# Shaping a nanobody against a Weissella DUF1934 protein

The starting design is a nanobody that sits across strands and loops of its target, a DUF1934 domain-containing protein from Weissella. All three binding loops (CDRs) make contact, helped by the framework. Every structure and outcome here is a computational prediction, untested by experiment.

Target: MESRLIKVQLKTTIQQADDIETFTFNETGTLIQKNGHLYLRFNESVPVETPVLIKLEPKNNIMHLNRQGQSQLKLVLNPKHFTKVHYQTPLGLLPLEVKTNNLEFSLASDVSTGEIKTRYQLYQNQQLVGNYTFHLIYQTR

Starting design: QVQLVESGGGLVQAEGSLRLSCLVSGDLSGMISMGWYRQAPGKQREFVARINVNGDTDYADSVRGRFTISKDNSKKTLYLQMGSLQPEDTAVYYCRLYKVLTYWGQGTQVTVSS

The predicted pose of the binder on its target:
């Protein structure tokens, strides 16, 4: 499978209690398509370089998000079920749960461009940690 | 685990200035924002200022124009430059880091005498 260079624009809005926070990344990365799945890799360049792997399963309507910092976060976004996720901290693995409210893929037929929209909630011990609105656009170069 | 240690509080006369610092120990990858909140006796904790991963800042209306938030990622330090201080600014000031969870410091007392 040949990797293709992509540009990634990621916009995230997070609501926690009364605080609403929006931030963006504009990065370059790679796209690999294999067996109907898409693999996007890029780095979040601030505050420290942090590798990100996104796996899309369009047929199954599932997205995996792996942020590979010193603290690792692996999310599975699946609208059909709460998912359990791992958040690696210096004190060990913190169990979190994800409720995926929606997950939408808008992909070109050759997957050269794509748009991913999802809204999800994170929980710790049944308590809402935050509401996330995630919007990613990629395009091959 | 991330830990936050505030410093720079104290007693200052009205119209004076203080600079608060918050030293972060631990990993900053995946940071969303850092901020300052304050709590006066008998009051709820209130938002003061915030800076996100893109460097965008936001301020409570009561401090806009008088306080400046900044961060130094290489030193893992968040700052609050407070100017034109008034007795109403008297509170315990807390540093906040939002990353996946919210982390709070222990607070530093700021007292502004009239």
């Amino acid at each position: 499978m040949e990797s293709r260079l992509i540009k990634v624009q990621l916009k995230t809005t997070i609501q926690q209690a009364d605080d609403i926070e929006t931030f963006t990344f504009n990065e370059t990365g790679t796209l690999i398509q294999k067996n109907g799945h898409l693999y996007l890799r890029f780095n979040e360049s601030v505050p420290v370089e942090t590798p990100v792997l996104i796996k899309l399963e369009p047929k199954n309507n599932i997205m995996h998000l792996n942020r590979q910092g010193q603290s690792q976060l692996k999310l599975v976004l699946n609208p059909k079920h709460f998912t359990k996720v791992h958040y690696q901290t210096p004190l060990g693995l913190l169990p979190l749960e994800v409720k995926t409210n929606n997950l939408e893929f808008s992909l070109a037929s050759d997957v050269s461009t794509g748009e991913i929209k999802t809204r999800y909630q994170l929980y710790q011990n049944q308590q809402l940690v935050g509401n996330y609105t995630f919007h990613l656009i990629y395009q091959t170069r | 685990q991330v830990q936050l240690v505030e410093s720079g509080g104290g007693l200052v006369q009205a119209e004076g200035s203080l600079r608060l610092s918050c030293l972060v120990s631990g990993d900053l990858s995946g940071m969303i924002s850092m901020g300052w909140y304050r709590q006066a006796p008998g009051k709820q904790r209130e938002f003061v200022a915030r800076i996100n991963v893109n460097g965008d800042t936001d301020y409570a209306d009561s401090v806009r124009g008088r306080f400046t938030i900044s961060k130094d990622n290489s030193k893992k330090t968040l700052y609050l430059q407070m100017g034109s201080l008034q007795p109403e600014d008297t509170a315990v000031y807390y540093c906040r880091l939002y990353k996946v969870l919210t982390y709070w410091g222990q607070g530093t007392q700021v007292t502004v005498s009239s």

Numbering is sequential along each chain, not by an antibody scheme. CDR1 reaches the target loops around P47 and Q70, CDR2 follows target T22 to T24, and CDR3 spans target Q16, Y87 and V129. Binder R50 and R96 pair with target D19 and E21, respectively.

Each mutant carries binder substitutions made on the reference, the best design so far, and is compared with it.

## 1. D27N, I32L, S33A

Problem: In CDR1, D27 hydrogen-bonds to target Q70 and S71, I32 rests against target I14, E21 and F23, and S33 hydrogen-bonds to target E21. What do these substitutions do?

Solution: They are predicted to weaken binding greatly, leaving no reliable pose. Losing the serine hydroxyl may matter, but the effects cannot be separated.

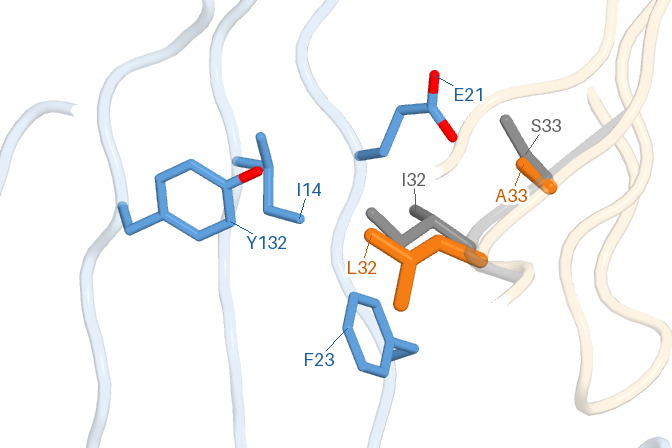
I32L and S33A overlaid on the reference pose near target I14, E21 and F23, with old side chains gray, new ones orange and target residues blue. Throughout, dashed lines are the polar contacts of just the one model drawn; the description keeps to bonds found in a majority of the models.

## 2. R96Y, T102H

Problem: In CDR3, R96 forms a salt bridge with target E21, and both R96 and T102 hydrogen-bond to target Q16. How do aromatic rings fare here?

Solution: Predicted binding weakens sharply, and no dependable pose emerges. Tyrosine cannot replace the charge pair, a plausible contributor.

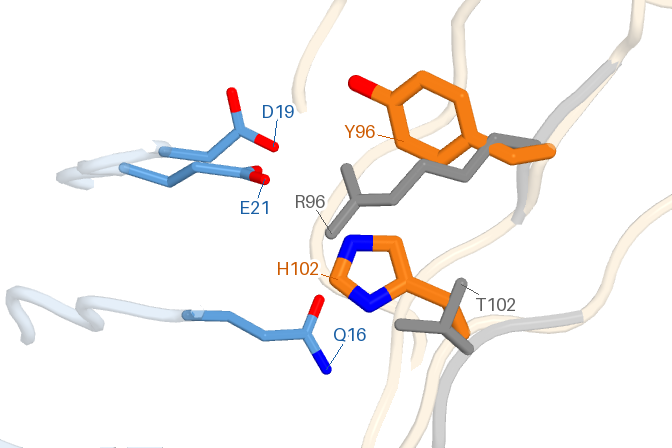
R96Y and T102H on the reference pose, near target Q16, D19 and E21.

## 3. D27Y, G30E, T102E

Problem: Binder D27 holds target Q70 and S71, G30 grazes target T50 and R67, and T102 hydrogen-bonds to target Q16. What follows when all three grow?

Solution: The mutant is predicted to bind far more weakly, with its placement uncertain. Crowding around CDR1 or added acid near the acidic target strand could be responsible.

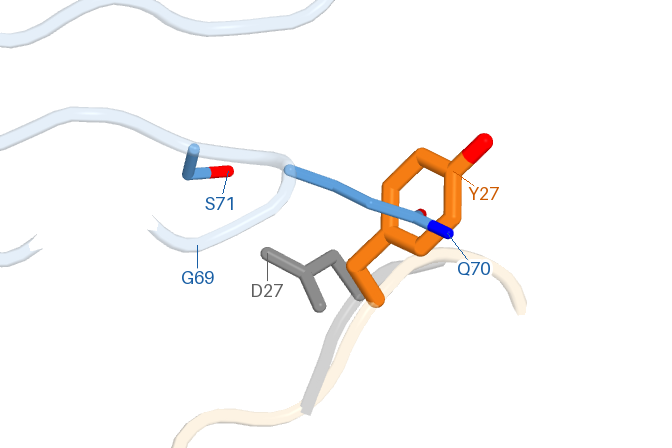
D27Y on the reference pose, beside target G69, Q70 and S71.

## 4. D27W, N54G

Problem: Binder D27 hydrogen-bonds to target Q70 and S71, while N54 in CDR2 touches target F23 and bonds to the target T24 backbone. What if one grows and the other shrinks?

Solution: This is predicted to weaken binding severely, with no trustworthy pose. Both sites probably lose side-chain hydrogen bonds.

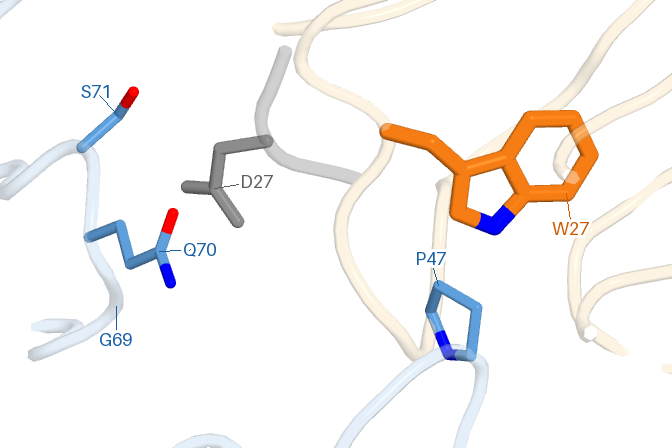
D27W on the reference pose, near target P47, Q70 and S71.

## 5. D27E, Y98R

Problem: Binder D27 bonds to target Q70 and S71, and Y98 in CDR3 lies against target I14, Q16 and E21. What do a longer acid and an arginine bring?

Solution: They are predicted to strengthen binding, and this mutant becomes the reference. E27 keeps the loop hydrogen bonds. R98 forms salt bridges with target D19 and E21 and hydrogen-bonds to target Q16, which binder R96 releases. Charge complementarity is a likely reason, though neither substitution is tested alone.

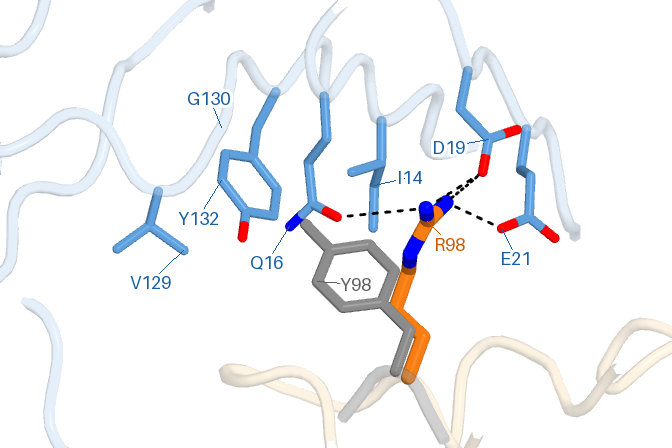
Y98R among target I14, Q16, D19 and E21.

## 6. S29T, T102V

Problem: S29 in CDR1 touches target T50, and binder T102 now only brushes target Q16. How does extra nonpolar character affect binding?

Solution: Predicted binding strengthens, and both substitutions carry forward. T29 settles against target G69, while V102 has no lasting contact. Binder L101 gains contact with target Q124, and binder V53 leaves target F25. A better loop fit is possible, but either substitution could be responsible.

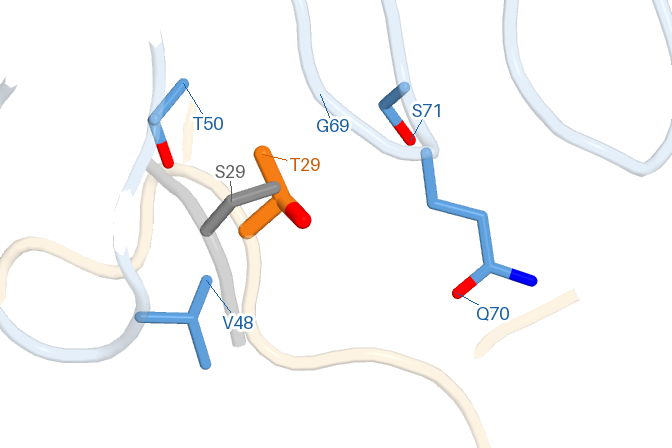
S29T near target T50, G69 and Q70.

## 7. E27D, D56V

Problem: Binder E27 touches target Q70 and hydrogen-bonds to target S71; D56 in CDR2 has no regular partner. What comes of shortening one acid and removing the other?

Solution: Predicted binding is essentially unchanged, so the reference stays. D27 adds a bond to the target S71 backbone, binder T29 adds one to the target Q70 backbone, and V56 remains unengaged. Extra hydrogen bonds need not bring a gain.

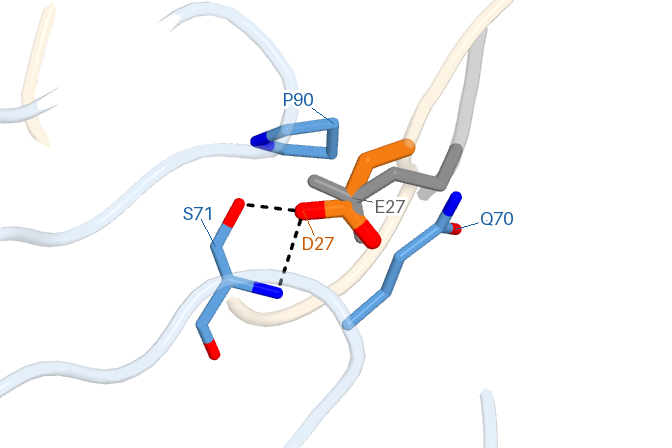
E27D beside target Q70, S71 and P90.

## 8. T29V, S33Y

Problem: Binder T29 leans on target G69, and S33 hydrogen-bonds to target E21. How do valine and tyrosine compare?

Solution: They are predicted to weaken binding greatly, leaving the pose unresolved. Valine resembles threonine in shape, so the bulky tyrosine seems the likelier cause.

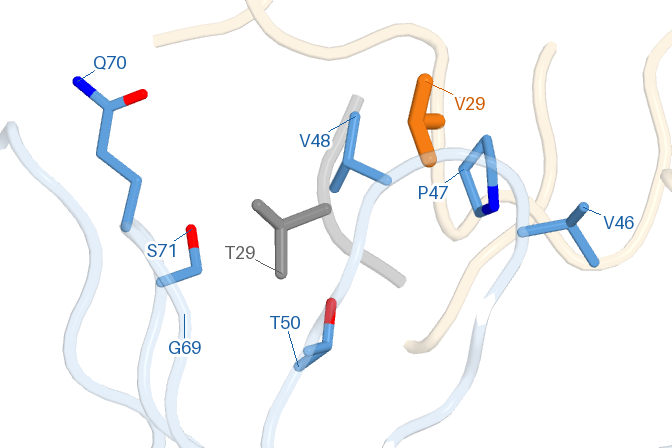
T29V on the reference pose, near target V48, G69 and Q70.

## 9. I32V, D58K

Problem: Binder I32 packs against target I14 and F23, while D58 in CDR2 has no stable contact. What follows a trim and a charge reversal?

Solution: Binding is predicted to weaken. V32 only skims target F23, and K58 hardly reaches target D19. CDR1 contacts rearrange, and binder Y37 loses its hydrogen bond to target D19. Either substitution might drive these shifts.

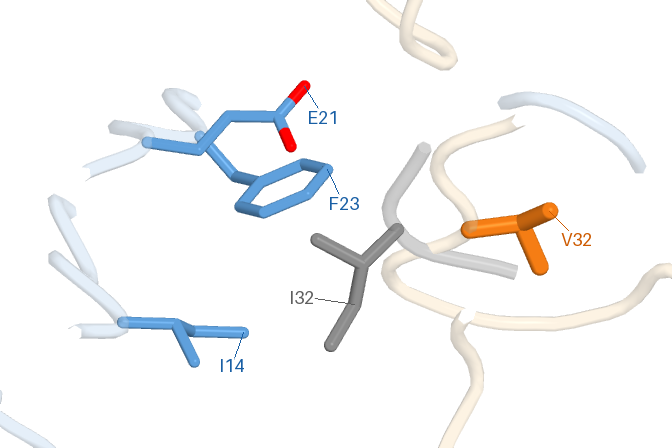
I32V beside target I14, E21 and F23.

## 10. N54H, V100T, Y103H

Problem: Binder N54 touches target F23 and hydrogen-bonds to target T24. In CDR3, V100 meets target L73 and Y87, and Y103 grazes that same tyrosine. What is the combined effect?

Solution: The substitutions are predicted to weaken binding. H54 keeps the backbone bond to target T24, and H103 is unengaged. T100 gains backbone hydrogen bonds to target Q16 and Y132 but leaves target L73, while binder R96 loses its salt bridge to target E21. A hydroxyl may suit the hydrophobic patch poorly.

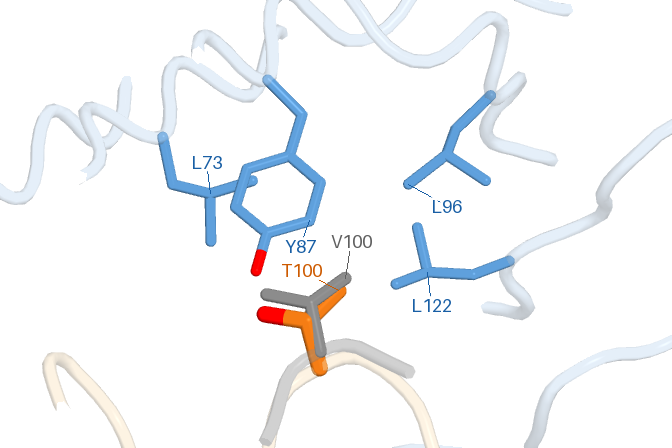
V100T among target L73, Y87, L96 and L122.

## 11. E27D, I32V, D56V

Problem: Binder E27 contacts target Q70 and S71, I32 contacts target I14 and F23, and D56 lacks a steady partner. How do these familiar substitutions combine?

Solution: Together they are predicted to strengthen binding, giving a new reference. D27 and T29 bond to the target loop backbone as in mutant 7, V32 rests on target F23, and V56 stays free. Only I32V separates this design from mutant 7, so valine appears helpful in this setting, although the contacts do not explain why. Mutant 9 may have suffered from D58K or its different background.

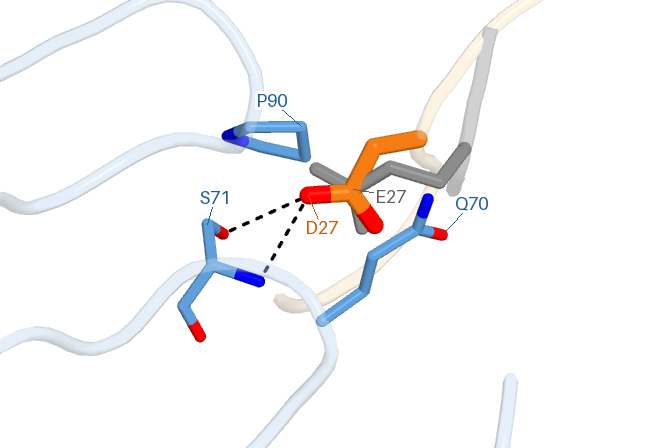
E27D near target Q70, S71 and P90.

## 12. L28I, R98D

Problem: L28 in CDR1 brushes target P47 and V48. Binder R98 touches target I14, bonds to target Q16 and pairs with target E21. What do an isomer and an opposite charge do?

Solution: Predicted binding weakens drastically, without a credible pose. The acidic target strand probably repels D98, though L28I may contribute.

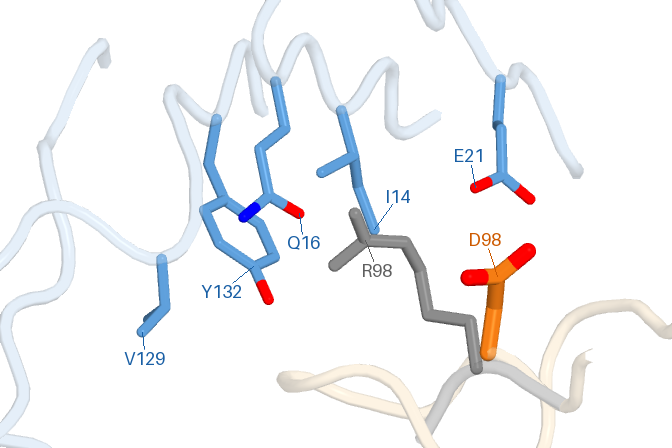
R98D on the reference pose, near target I14, Q16 and E21.

## 13. L28I, T29Q, K99V

Problem: Binder L28 grazes target P47 and V48, T29 engages target G69 and Q70, and K99 in CDR3 lightly touches target S71 and Y87. How does this mutant fare?

Solution: It is predicted to bind much more weakly. Q29 bonds to the backbone of target Q70 and S71, while I28 and V99 make only glancing contact. Binder D27 loses its backbone bond to target S71, and binder M31 replaces V32 against target F23. This CDR1 rearrangement or the lost lysine may be costly.

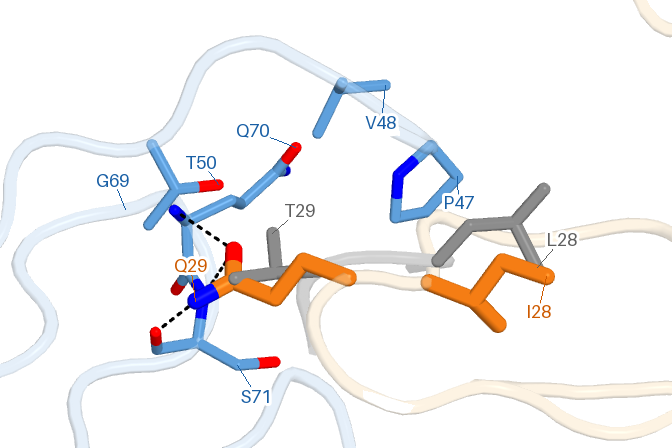
T29Q and L28I near target P47, V48, Q70 and S71.

## 14. G30K, L101V

Problem: Binder G30 just reaches target R67, and L101 in CDR3 lies against target Q124 and V129. What happens with lysine and valine?

Solution: A large weakening is predicted, with no settled pose. Lysine may crowd or repel target R67, and valine may fall short of leucine's partners.

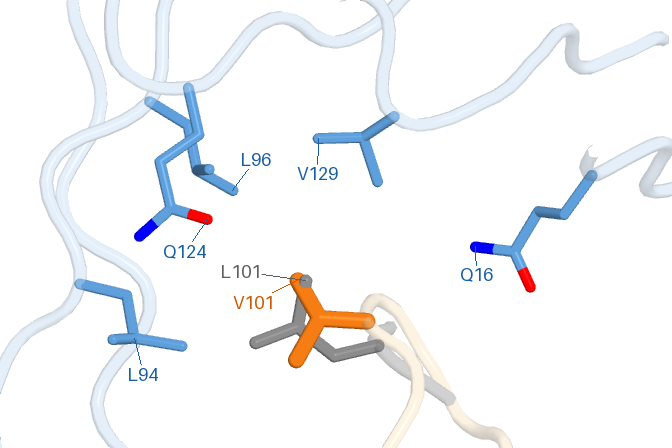
L101V on the reference pose, near target L94, Q124 and V129.

## 15. S33R, N52I

Problem: Binder S33 hydrogen-bonds to target E21, and N52 in CDR2 to the target T22 backbone. How does this strand receive arginine and isoleucine?

Solution: The pair is predicted to weaken binding greatly, and the pose is uncertain. Arginine may be too large despite its complementary charge, and isoleucine's side chain cannot hydrogen-bond.

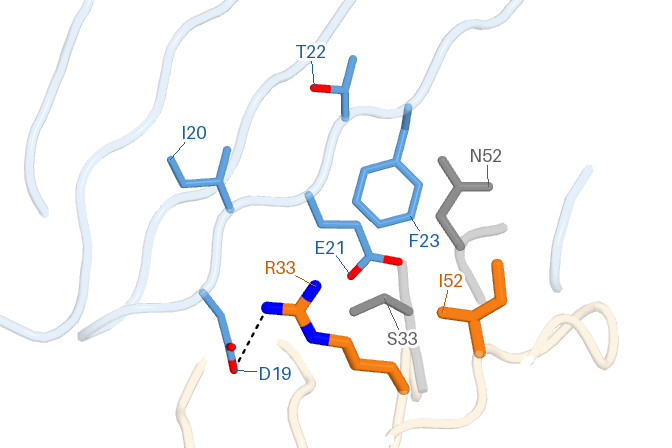
S33R and N52I on the reference pose, along target D19 to F23.

## 16. T29S, K99A

Problem: Binder T29 touches target G69 and bonds to the target Q70 backbone, while K99 skims target S71 and Y87. What do smaller side chains do?

Solution: They are predicted to weaken binding substantially. S29 returns to target T50, giving up the loop contacts, and A99 scarcely touches target Q16. Binder R50 gains a salt bridge with target E21, evidently too little to compensate. Losing the loop contacts may matter, but so may losing the lysine.

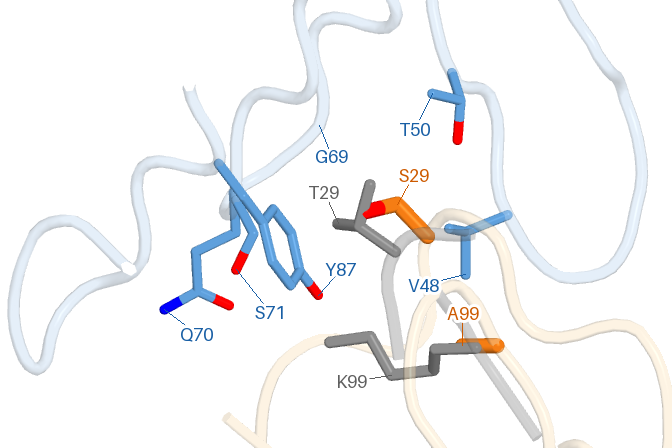
T29S and K99A near target T50, G69, Q70 and Y87.

## What the predictions favor

The best design is mutant 11, carrying S29T, I32V, D56V, Y98R and T102V, with position 27 back to aspartate. It is predicted to bind far more strongly than the start, with a confidently modelled interface.

Final design: QVQLVESGGGLVQAEGSLRLSCLVSGDLTGMVSMGWYRQAPGKQREFVARINVNGVTDYADSVRGRFTISKDNSKKTLYLQMGSLQPEDTAVYYCRLRKVLVYWGQGTQVTVSS

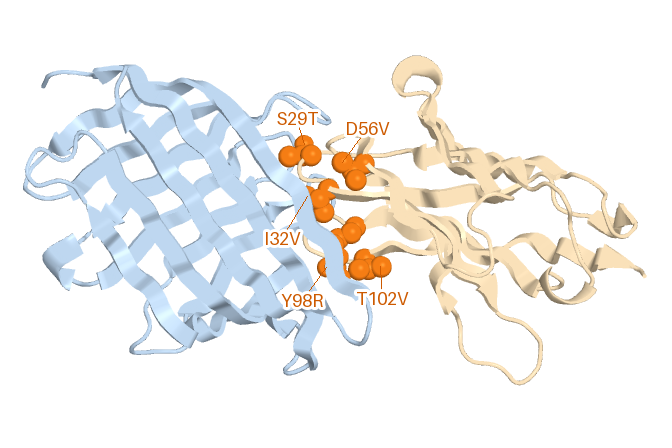
The final complex, with the target pale blue, the binder pale orange and side chains that differ from the start as orange spheres.

The predictions favor positive charge facing target D19 and E21, supplied by binder R50, R96 and R98. Along that strand they favor a small hydrogen-bonding serine at binder position 33, and asparagines at 52 and 54 to meet the target backbone.

At the target loop from G69 to S71, they favor an acid at binder position 27 and threonine at 29. Hydrophobic packing comes from binder V32 and V53 on target F23, binder V100 on target L73 and Y87, and binder L101 on target V129.

Because substitutions come in groups, these preferences are inferences. On the binder, the predictions argue against bulk at 27, 30 or 33, losing positive charge at 96, 98 or 99, a polar side chain at 100 and a shorter one at 101.